Shaping a nanobody against a bacterial glycosyltransferase

Our target is a bacterial glycosyltransferase family 2 protein, or possibly one domain of it: MGVFFSIIIPVYNGEQYIKNCLDSIYRQGLGDDDFEVICVNDCSTDNTAQVISEYGKFHQNIRLINHETNRRQGSARNTGVKVAKGDYILYIDADDTFESNALPLLRNVIEKIKIWIF

Our starting nanobody, numbered sequentially along the chain, is: QVQLQESGGGLVQPGGSLRLSCAASGSISSIAFMGWYRQAPGKQREPVAISINSSSALYAEPVKGRFTISRDNAQNKVYLQMNSLKPEDTAVYYCWLLDTRDGDESWGQGTQVTVSS

Computed backbone of the complex, before any changes:
């Protein structure tokens, strides 16, 4: 059993909202072995990278990738996909959040479909 | 109980496009997955696309790159843009909603899509 979700977060100048986004992911109740978080910092000019790095002190399954120049959100998503190890790729913007219980329910939907196919 | 109503189905030639719409009404939480399943004659109902949030969706392999799901959370609507349609896409398409608060599923009555020369 590997990583089920790779959650890719493109971020530019998100120091004020990236923590709320990350909190919404880590409050889902998934085990740390079941998902990974890949933050792609698109050359922010504020404290975004520092906020993410401080968050990562408490979680082993989060990575920060820094772009050297601002390449837009689409390029940041592609960067994240290239290193993703999860079975399923999810994106979330740094100023957005997942609803509570959303990811466990989505996993159940995906696993139910697999049972029907087999 | 949530009520789902689909529209936009029809007859189209191979290579054509259709856009399906689904409106959700009733007691809806703001926290729901919405999407589309389909059922071809003699086959089991299968997923097509699921909208997770404004940025993320899952697609079945046969439709990746051709179909795009989108949603309007303010109006509780979900759309399926279907491009480059093939005869294999002929099916009844069902709108689907999962309320993430209680896990309740809701289904529309379906809209027929026929792709034929």
């Amino acid at each position: 059993m590997g990583v089920f979700f790779s959650i890719i977060i493109p971020v530019y100048n998100g120091e004020q909202y990236i923590k709320n986004c990350l909190d919404s992911i880590y409050r889902q109740g998934l085990g740390d072995d079941d998902f990974e978080v890949i933050c792609v910092n698109d050359c922010s000019t504020d404290n975004t990278a520092q906020v993410i790095s401080e968050y990562g002190k408490f979680h082993q399954n989060i990575r920060l990738i820094n772009h050297e120049t601002n390449r837009r959100q689409g390029s940041a998503r592609n960067t994240g996909v290239k290193v993703a190890k999860g079975d399923y790729i999810l994106y979330i913007d740094a100023d957005d959040t997942f609803e509570s219980n959303a990811l466990p329910l989505l996993r159940n939907v995906i696993e139910k479909i697999k049972i029907w196919i087999f | 109980q949530v009520q789902l109503q689909e529209s936009g189905g029809g007859l189209v030639q191979p290579g054509g496009s259709l856009r399906l719409s689904c409106a959700a009404s009733g007691s809806i939480s703001s926290i729901a997955f919405m999407g589309w399943y389909r059922q071809a004659p003699g086959k089991q109902r299968e997923p097509v696309a699921i909208s997770i949030n404004s940025s993320s969706a899952l697609y079945a392999e046969p439709v990746k790159g051709r179909f795009t799901i989108s949603r309007d959370n303010a109006q509780n609507k979900v759309y399926l843009q279907m491009n480059s349609l093939k005869p294999e896409d002929t099916a009844v398409y069902y709108c689907w909603l999962l309320d993430t608060r209680d896990g309740d599923e809701s289904w529309g009555q379906g809209t027929q899509v026929t792709v034929s020369s």

Every structure and binding effect here is a computed prediction, and none should be taken as an experimental finding.

Looking at S54N, in the binder's CDR2, the predicted binding verdict is neutral. Neither serine nor asparagine keeps a lasting contact with the target. The binder settles a little differently, gaining hydrogen bonds from its N53 and S55 to the target's Y91 backbone and R77, while its T100 leaves target L105. These changes seem to even out, and we keep the starting design as the running best.

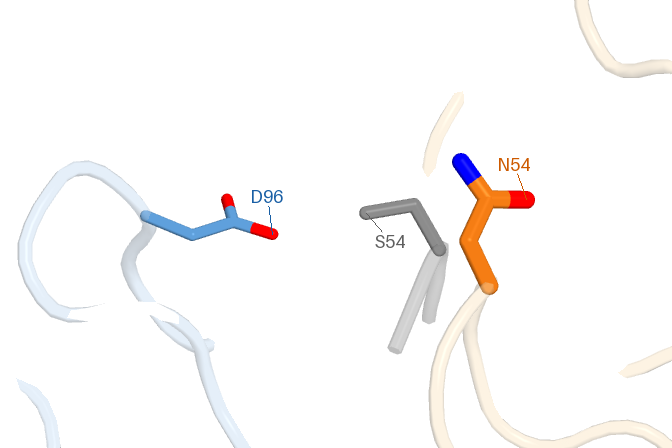
S54N near target D96, with the old side chain in gray, the new one in orange and target residues in blue. Dashes in these pictures mark polar contacts in a single prediction; some don't hold up in repeat predictions, and the text doesn't count them.

Next to the running best, the A57L mutant is predicted to bind far better. The alanine, also in CDR2, had no lasting contact, whereas the leucine forms a backbone-to-backbone hydrogen bond with Y91, on a target strand. Elsewhere, binder W107 reaches target I113, while binder F33 and L58 let go of target L105 and I110. Notice that the new bond belongs to the main chain, so leucine may help indirectly, by favoring the extended shape that pairs with a strand. We carry A57L forward.

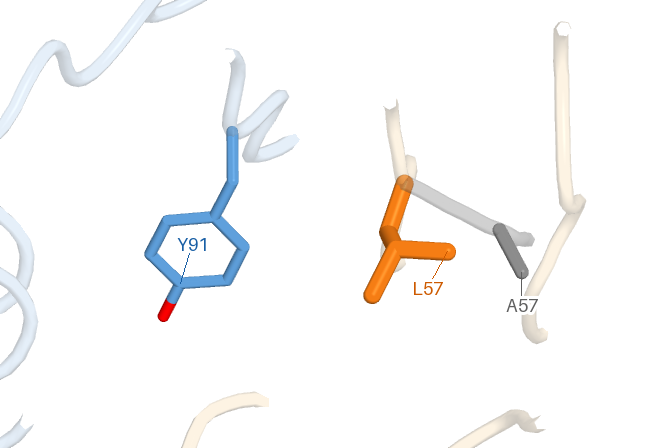
A57L beside target Y91.

What Y59R produces in the model is much weaker binding. Like the tyrosine, the arginine at this CDR2 position bonds to the backbone of target I89 and lies against target Y91. Binder L57 and L58 even gain contacts. But in the framework just beyond, binder E61 loses its backbone bond to target D87, and binder K64 leaves target I89. The aromatic ring may help seat that stretch, so we keep it.

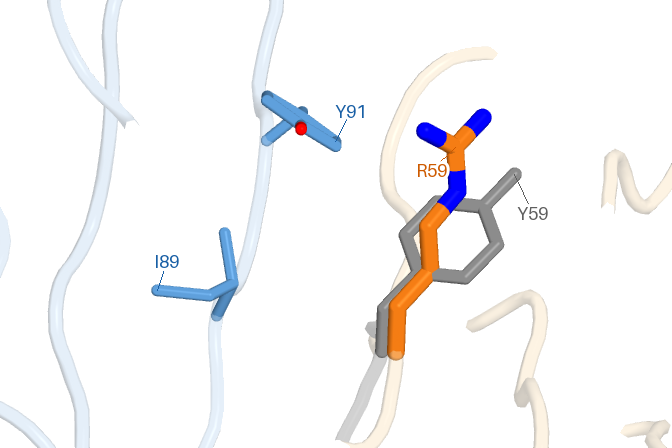
Y59R with target I89 and Y91.

Following I52Y, the complex shows greatly impaired predicted binding. This CDR2 isoleucine nestles among the target's greasy L90, F98 and L106. Tyrosine keeps F98 but abandons both leucines, reaching instead to target A102 and the backbone of E99. The binder's E61 and K64 contacts go again. A long, polar-tipped ring probably fits poorly where a compact branched side chain sat, and the swap is dropped.

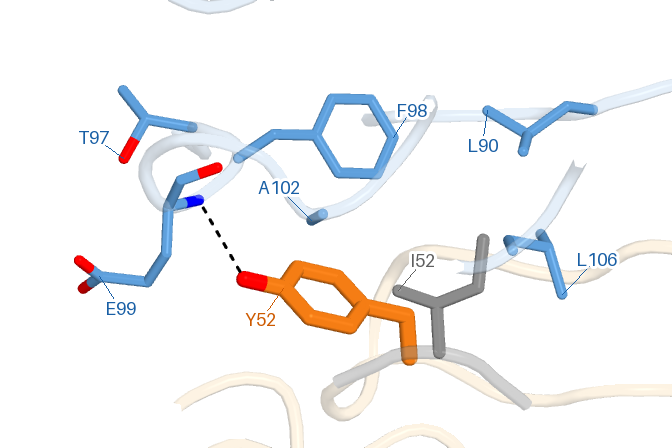
I52Y among target L90, F98, E99, A102 and L106.

A note on L58Y: predicted binding goes down sharply. The CDR2 leucine touches target F5 and Y88, on strands, and L106, on a helix. With tyrosine, the model cannot place the binder with any confidence, so we have no new contacts to read. The ring may simply be too large for that space. Leucine stays.

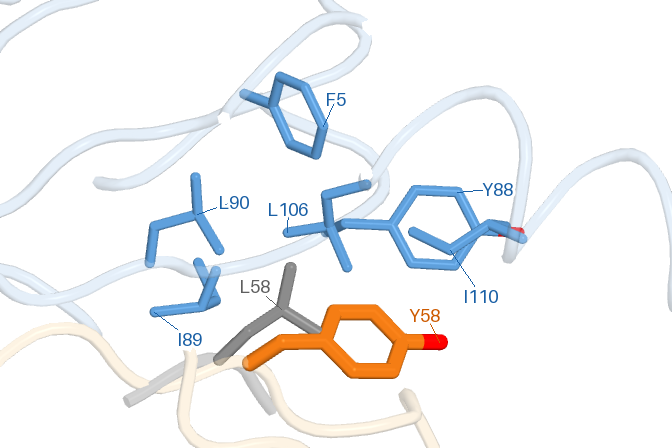
L58Y with target F5, Y88, L90, L106 and I110.

Looking at S55Y, again in CDR2, the computed verdict is strongly unfavorable. Serine hydrogen-bonds to D96, in a target loop. Tyrosine gives that up to lean on target R77 and Y91, and the binder moves, its framework P47 trading target Y88 and I110 for I113. A small hydroxyl seems better suited to this acidic spot than a bulky ring, so we keep serine.

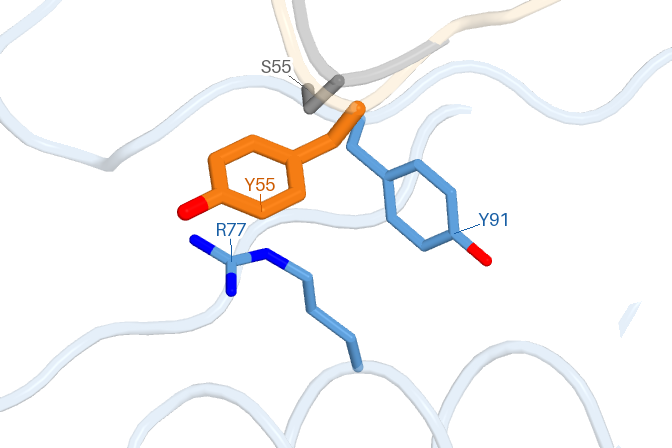
S55Y with target R77 and Y91, the old binder laid onto the new pose.

Compared with the running best, the L58A mutant is expected to bind far worse. Alanine touches only target L90, losing leucine's hold on F5, Y88 and L106, and probably leaves a hydrophobic hollow unfilled. With both a larger and a smaller residue faring badly, position 58 looks like a matter of close fit. We stay with leucine.

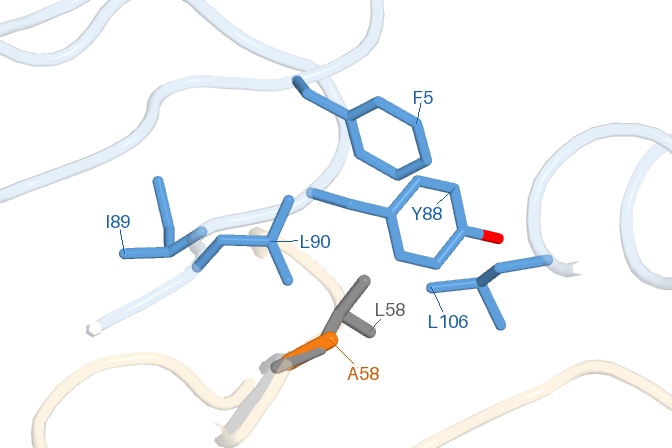
L58A with target F5, Y88, L90 and L106.

What I28G produces, as far as the model can tell, is essentially unaltered binding. This CDR1 position has no lasting contact with the target before or after, which presumably explains why removing a whole side chain matters so little. The running best stands.

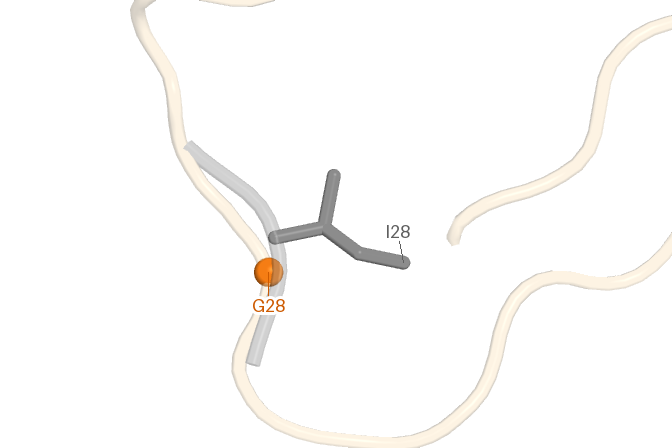
I28G, with no target residue close enough to be drawn.

Following L57N, the modelled complex shows severely impaired binding. The backbone bond from this position to target Y91 disappears and the binder slips, its P47 again leaving target Y88 and I110 for I113. New hydrogen bonds from binder N53 and S55 apparently cannot compensate. In this setting, asparagine seems unable to hold the strand pairing, and we keep leucine.

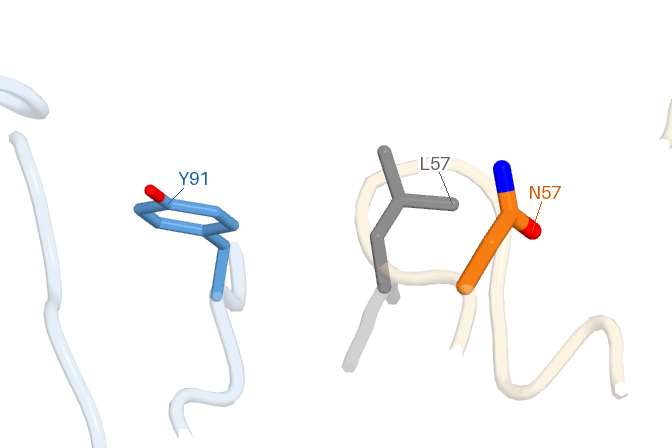
L57N beside target Y91.

A note on F33P, in CDR1: predicted binding falls a long way. Phenylalanine rests against A102 and L106 on the target's helix. Proline keeps only L106, and the binder adopts a different pose. Proline both removes the broad ring and constrains the backbone, and either could be responsible. We leave this swap behind.

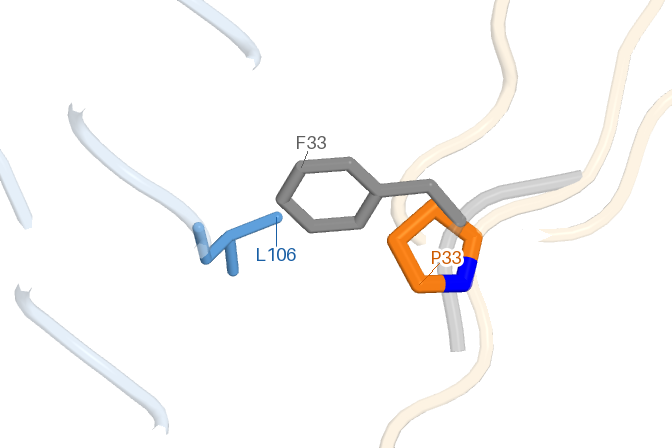
F33P with target L106, the old binder laid onto the new pose.

Looking at Y59N, the predicted verdict is very unfavorable. Asparagine loses tyrosine's backbone bond to target I89 and its contact with target Y91, and merely grazes target Y88. Binder E61 and K64 also lose their grip on target D87 and I89. A short polar side chain seems unable to anchor this end of the pairing, so tyrosine remains.

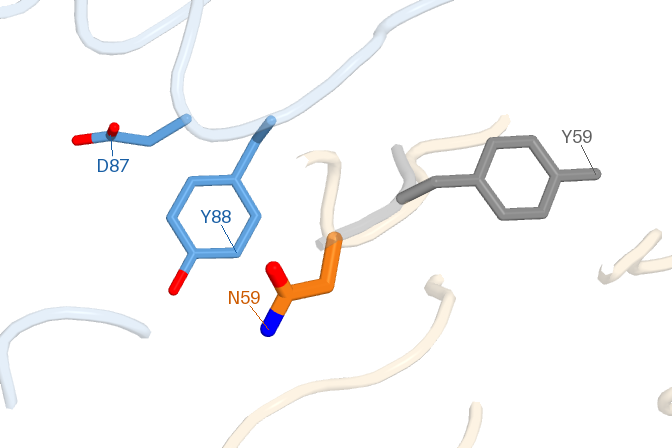
Y59N near target D87 and Y88, the old binder laid onto the new pose.

Next to the running best, the S56I mutant is predicted to bind better. This CDR2 serine only brushed target Y91, I92, D96 and F98. Isoleucine settles properly against I92, D96 and F98, and binder L58 picks up target L90. Some contacts go, including binder I52 with target F98 and binder F33 with target A102. Filling a partly greasy nook with a branched hydrocarbon probably outweighs those losses. We carry S56I forward alongside A57L.

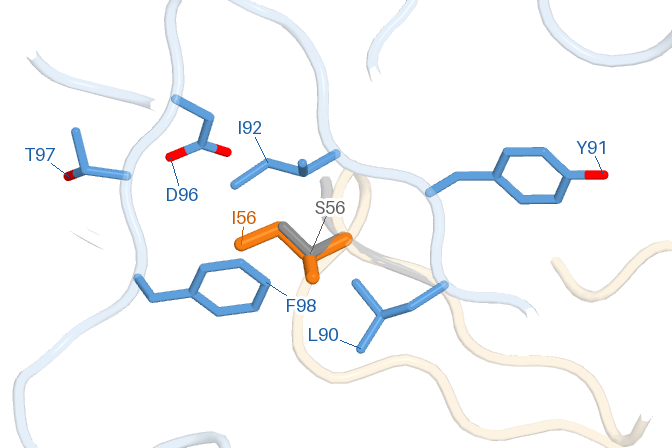
S56I with target Y91, I92, D96 and F98.

What F33W produces is tighter predicted binding. By now this CDR1 phenylalanine touches only target L106, and tryptophan spans both L105 and L106. Binder R45 gains a backbone hydrogen bond with target K112, and binder N53 bonds to target D96, though binder I52 and L98 lose target L106 and V109. The wider ring plausibly covers more of the helix's hydrophobic face. F33W joins the running best.

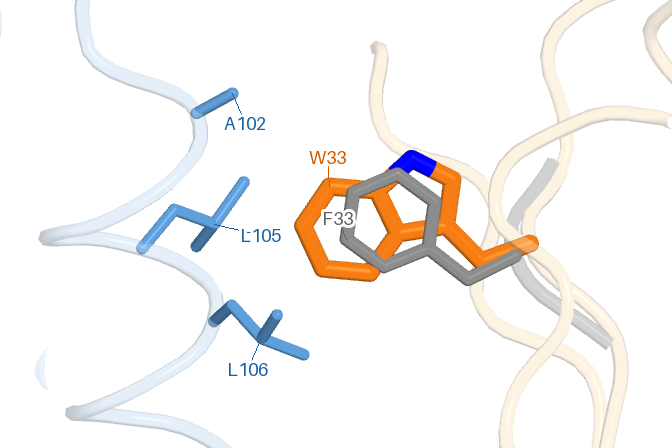
F33W with target A102, L105 and L106.

Following Y59R, now on this updated background, the complex shows greatly impaired computed binding. Arginine keeps the backbone bond to target I89 and the contact with target Y91, and even adds a hydrogen bond to Y91. Yet binder N53 loses target D96, and binder K64 again leaves target I89. That K64 loss accompanies every replacement of Y59, which suggests the ring supports its neighbors. We keep tyrosine.

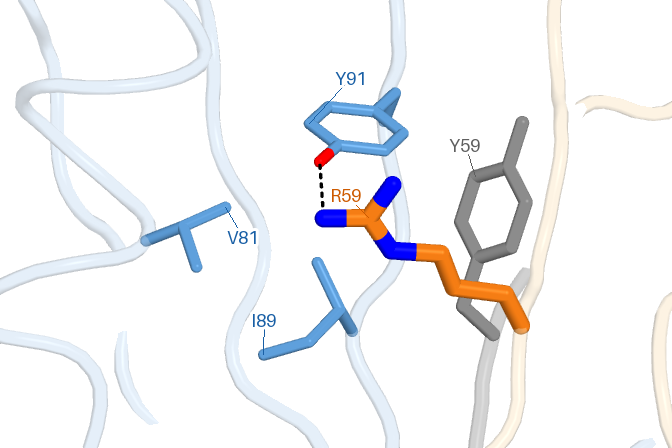
Y59R with target V81, I89 and Y91.

A note on G103A, in CDR3: predicted binding stays about where it was. Glycine only skims target W116, and alanine has no lasting contact. Binder W33 and L98 gain some contact with the target's helix, without an evident payoff. This position appears peripheral, and we do not keep the swap.

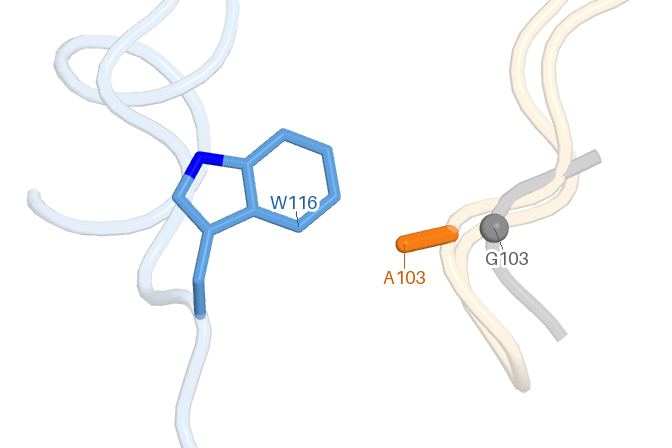
G103A near target W116.

Looking at L57N once more, now with I56 and W33 in the binder, the predicted verdict is neutral. This time asparagine retains the backbone bond to target Y91, just as leucine does. Earlier, the same swap lost that bond and fared much worse. The pairing therefore seems to matter more than the side chain, and the newer residues may now hold it in place, though we cannot say which. The running best keeps leucine.

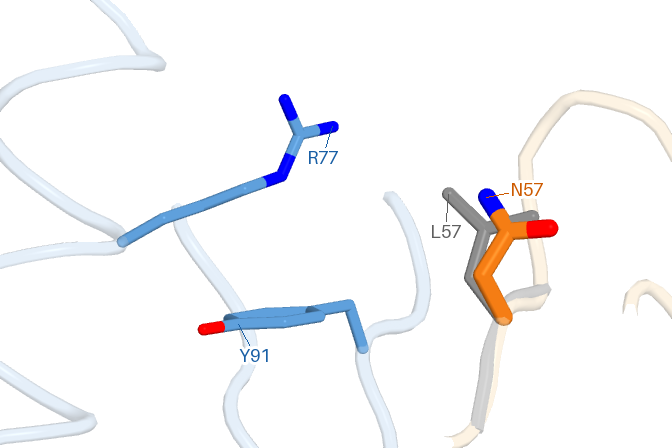
L57N with target R77 and Y91.

Set against the running best, the L98Y mutant is expected to bind about equally well. This CDR3 leucine scarcely reaches target V109, while tyrosine lies against both L105 and V109 on the helix. However, binder R45 loses its bond with target K112, and binder I50 leaves target L106. It looks like an even trade, and we pass it over.

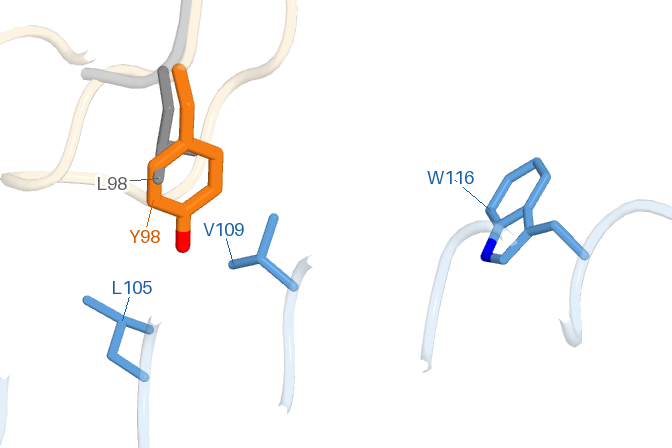
L98Y with target L105, V109 and W116.

What I56Y produces in the model is weaker binding. Tyrosine keeps isoleucine's contacts with target I92 and F98 but loses D96, as does binder N53. Binder I52 also replaces binder I50 against target L106. The ring may be too bulky to sit here without disturbing its neighbors, so isoleucine stays.

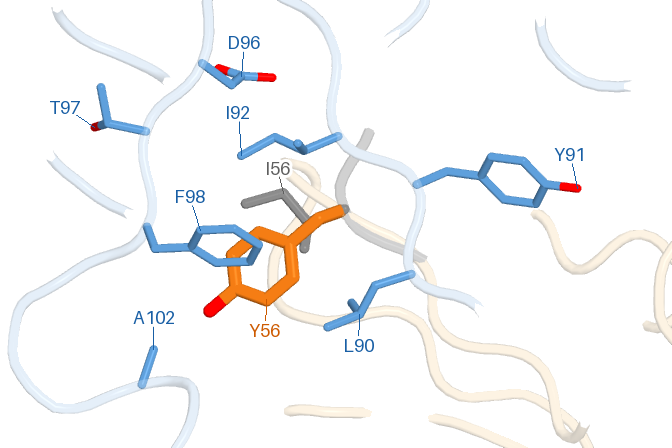
I56Y with target I92, D96 and F98.

Following I56F, the complex shows much poorer predicted binding. Phenylalanine keeps target F98 but turns from I92 and D96 toward target L90 and L103, and binder I50 again loses target L106. Since both aromatic residues do worse than isoleucine, shape seems to count as well as greasiness. This swap is dropped too.

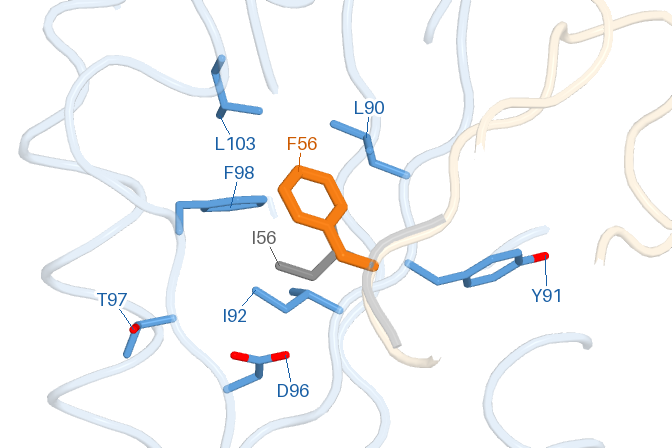
I56F with target L90, I92, D96, F98 and L103.

That leaves the design carrying A57L, S56I and F33W as the overall best. It is predicted to bind far better than the start, with a confidently modelled interface.

Its sequence is: QVQLQESGGGLVQPGGSLRLSCAASGSISSIAWMGWYRQAPGKQREPVAISINSSILLYAEPVKGRFTISRDNAQNKVYLQMNSLKPEDTAVYYCWLLDTRDGDESWGQGTQVTVSS

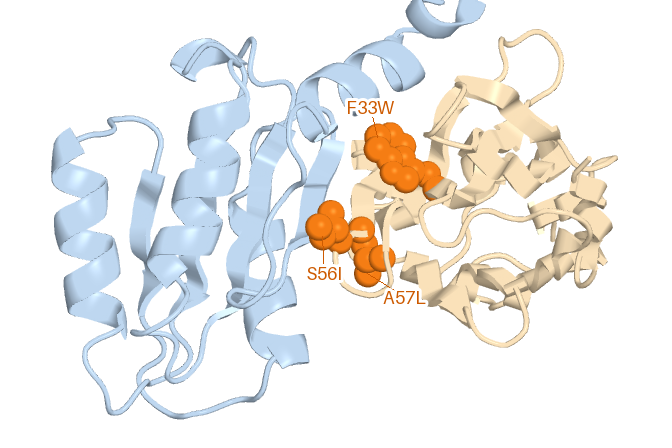
The whole final complex, with the target in pale blue, the binder in pale orange and the side chains that differ from the start as orange spheres.

So what does this target want? The predictions favor a binder that pairs its backbone along the target's strand, from binder 57 to target Y91 and binder 59 to target I89, continuing from binder E61 to target D87. Leucine at 57 supports that pairing, while asparagine is tolerated only where the bond survives. Position 59 favors tyrosine, with binder K64 resting on target I89 nearby.

Around that pairing, the predictions favor hydrophobic side chains of the right shape: leucine at binder 58 between the target's strands and helix, isoleucine at 56 against target I92 and F98, isoleucine over tyrosine at 52, and tryptophan at 33 across target L105 and L106. At 55, they favor a small serine that can bond to target D96. The swaps tried at 28, 54, 98 and 103 make little predicted difference. What they warn against is aromatic bulk at 52, 55, 56 or 58, alanine at 58, proline at 33, and arginine or asparagine at 59.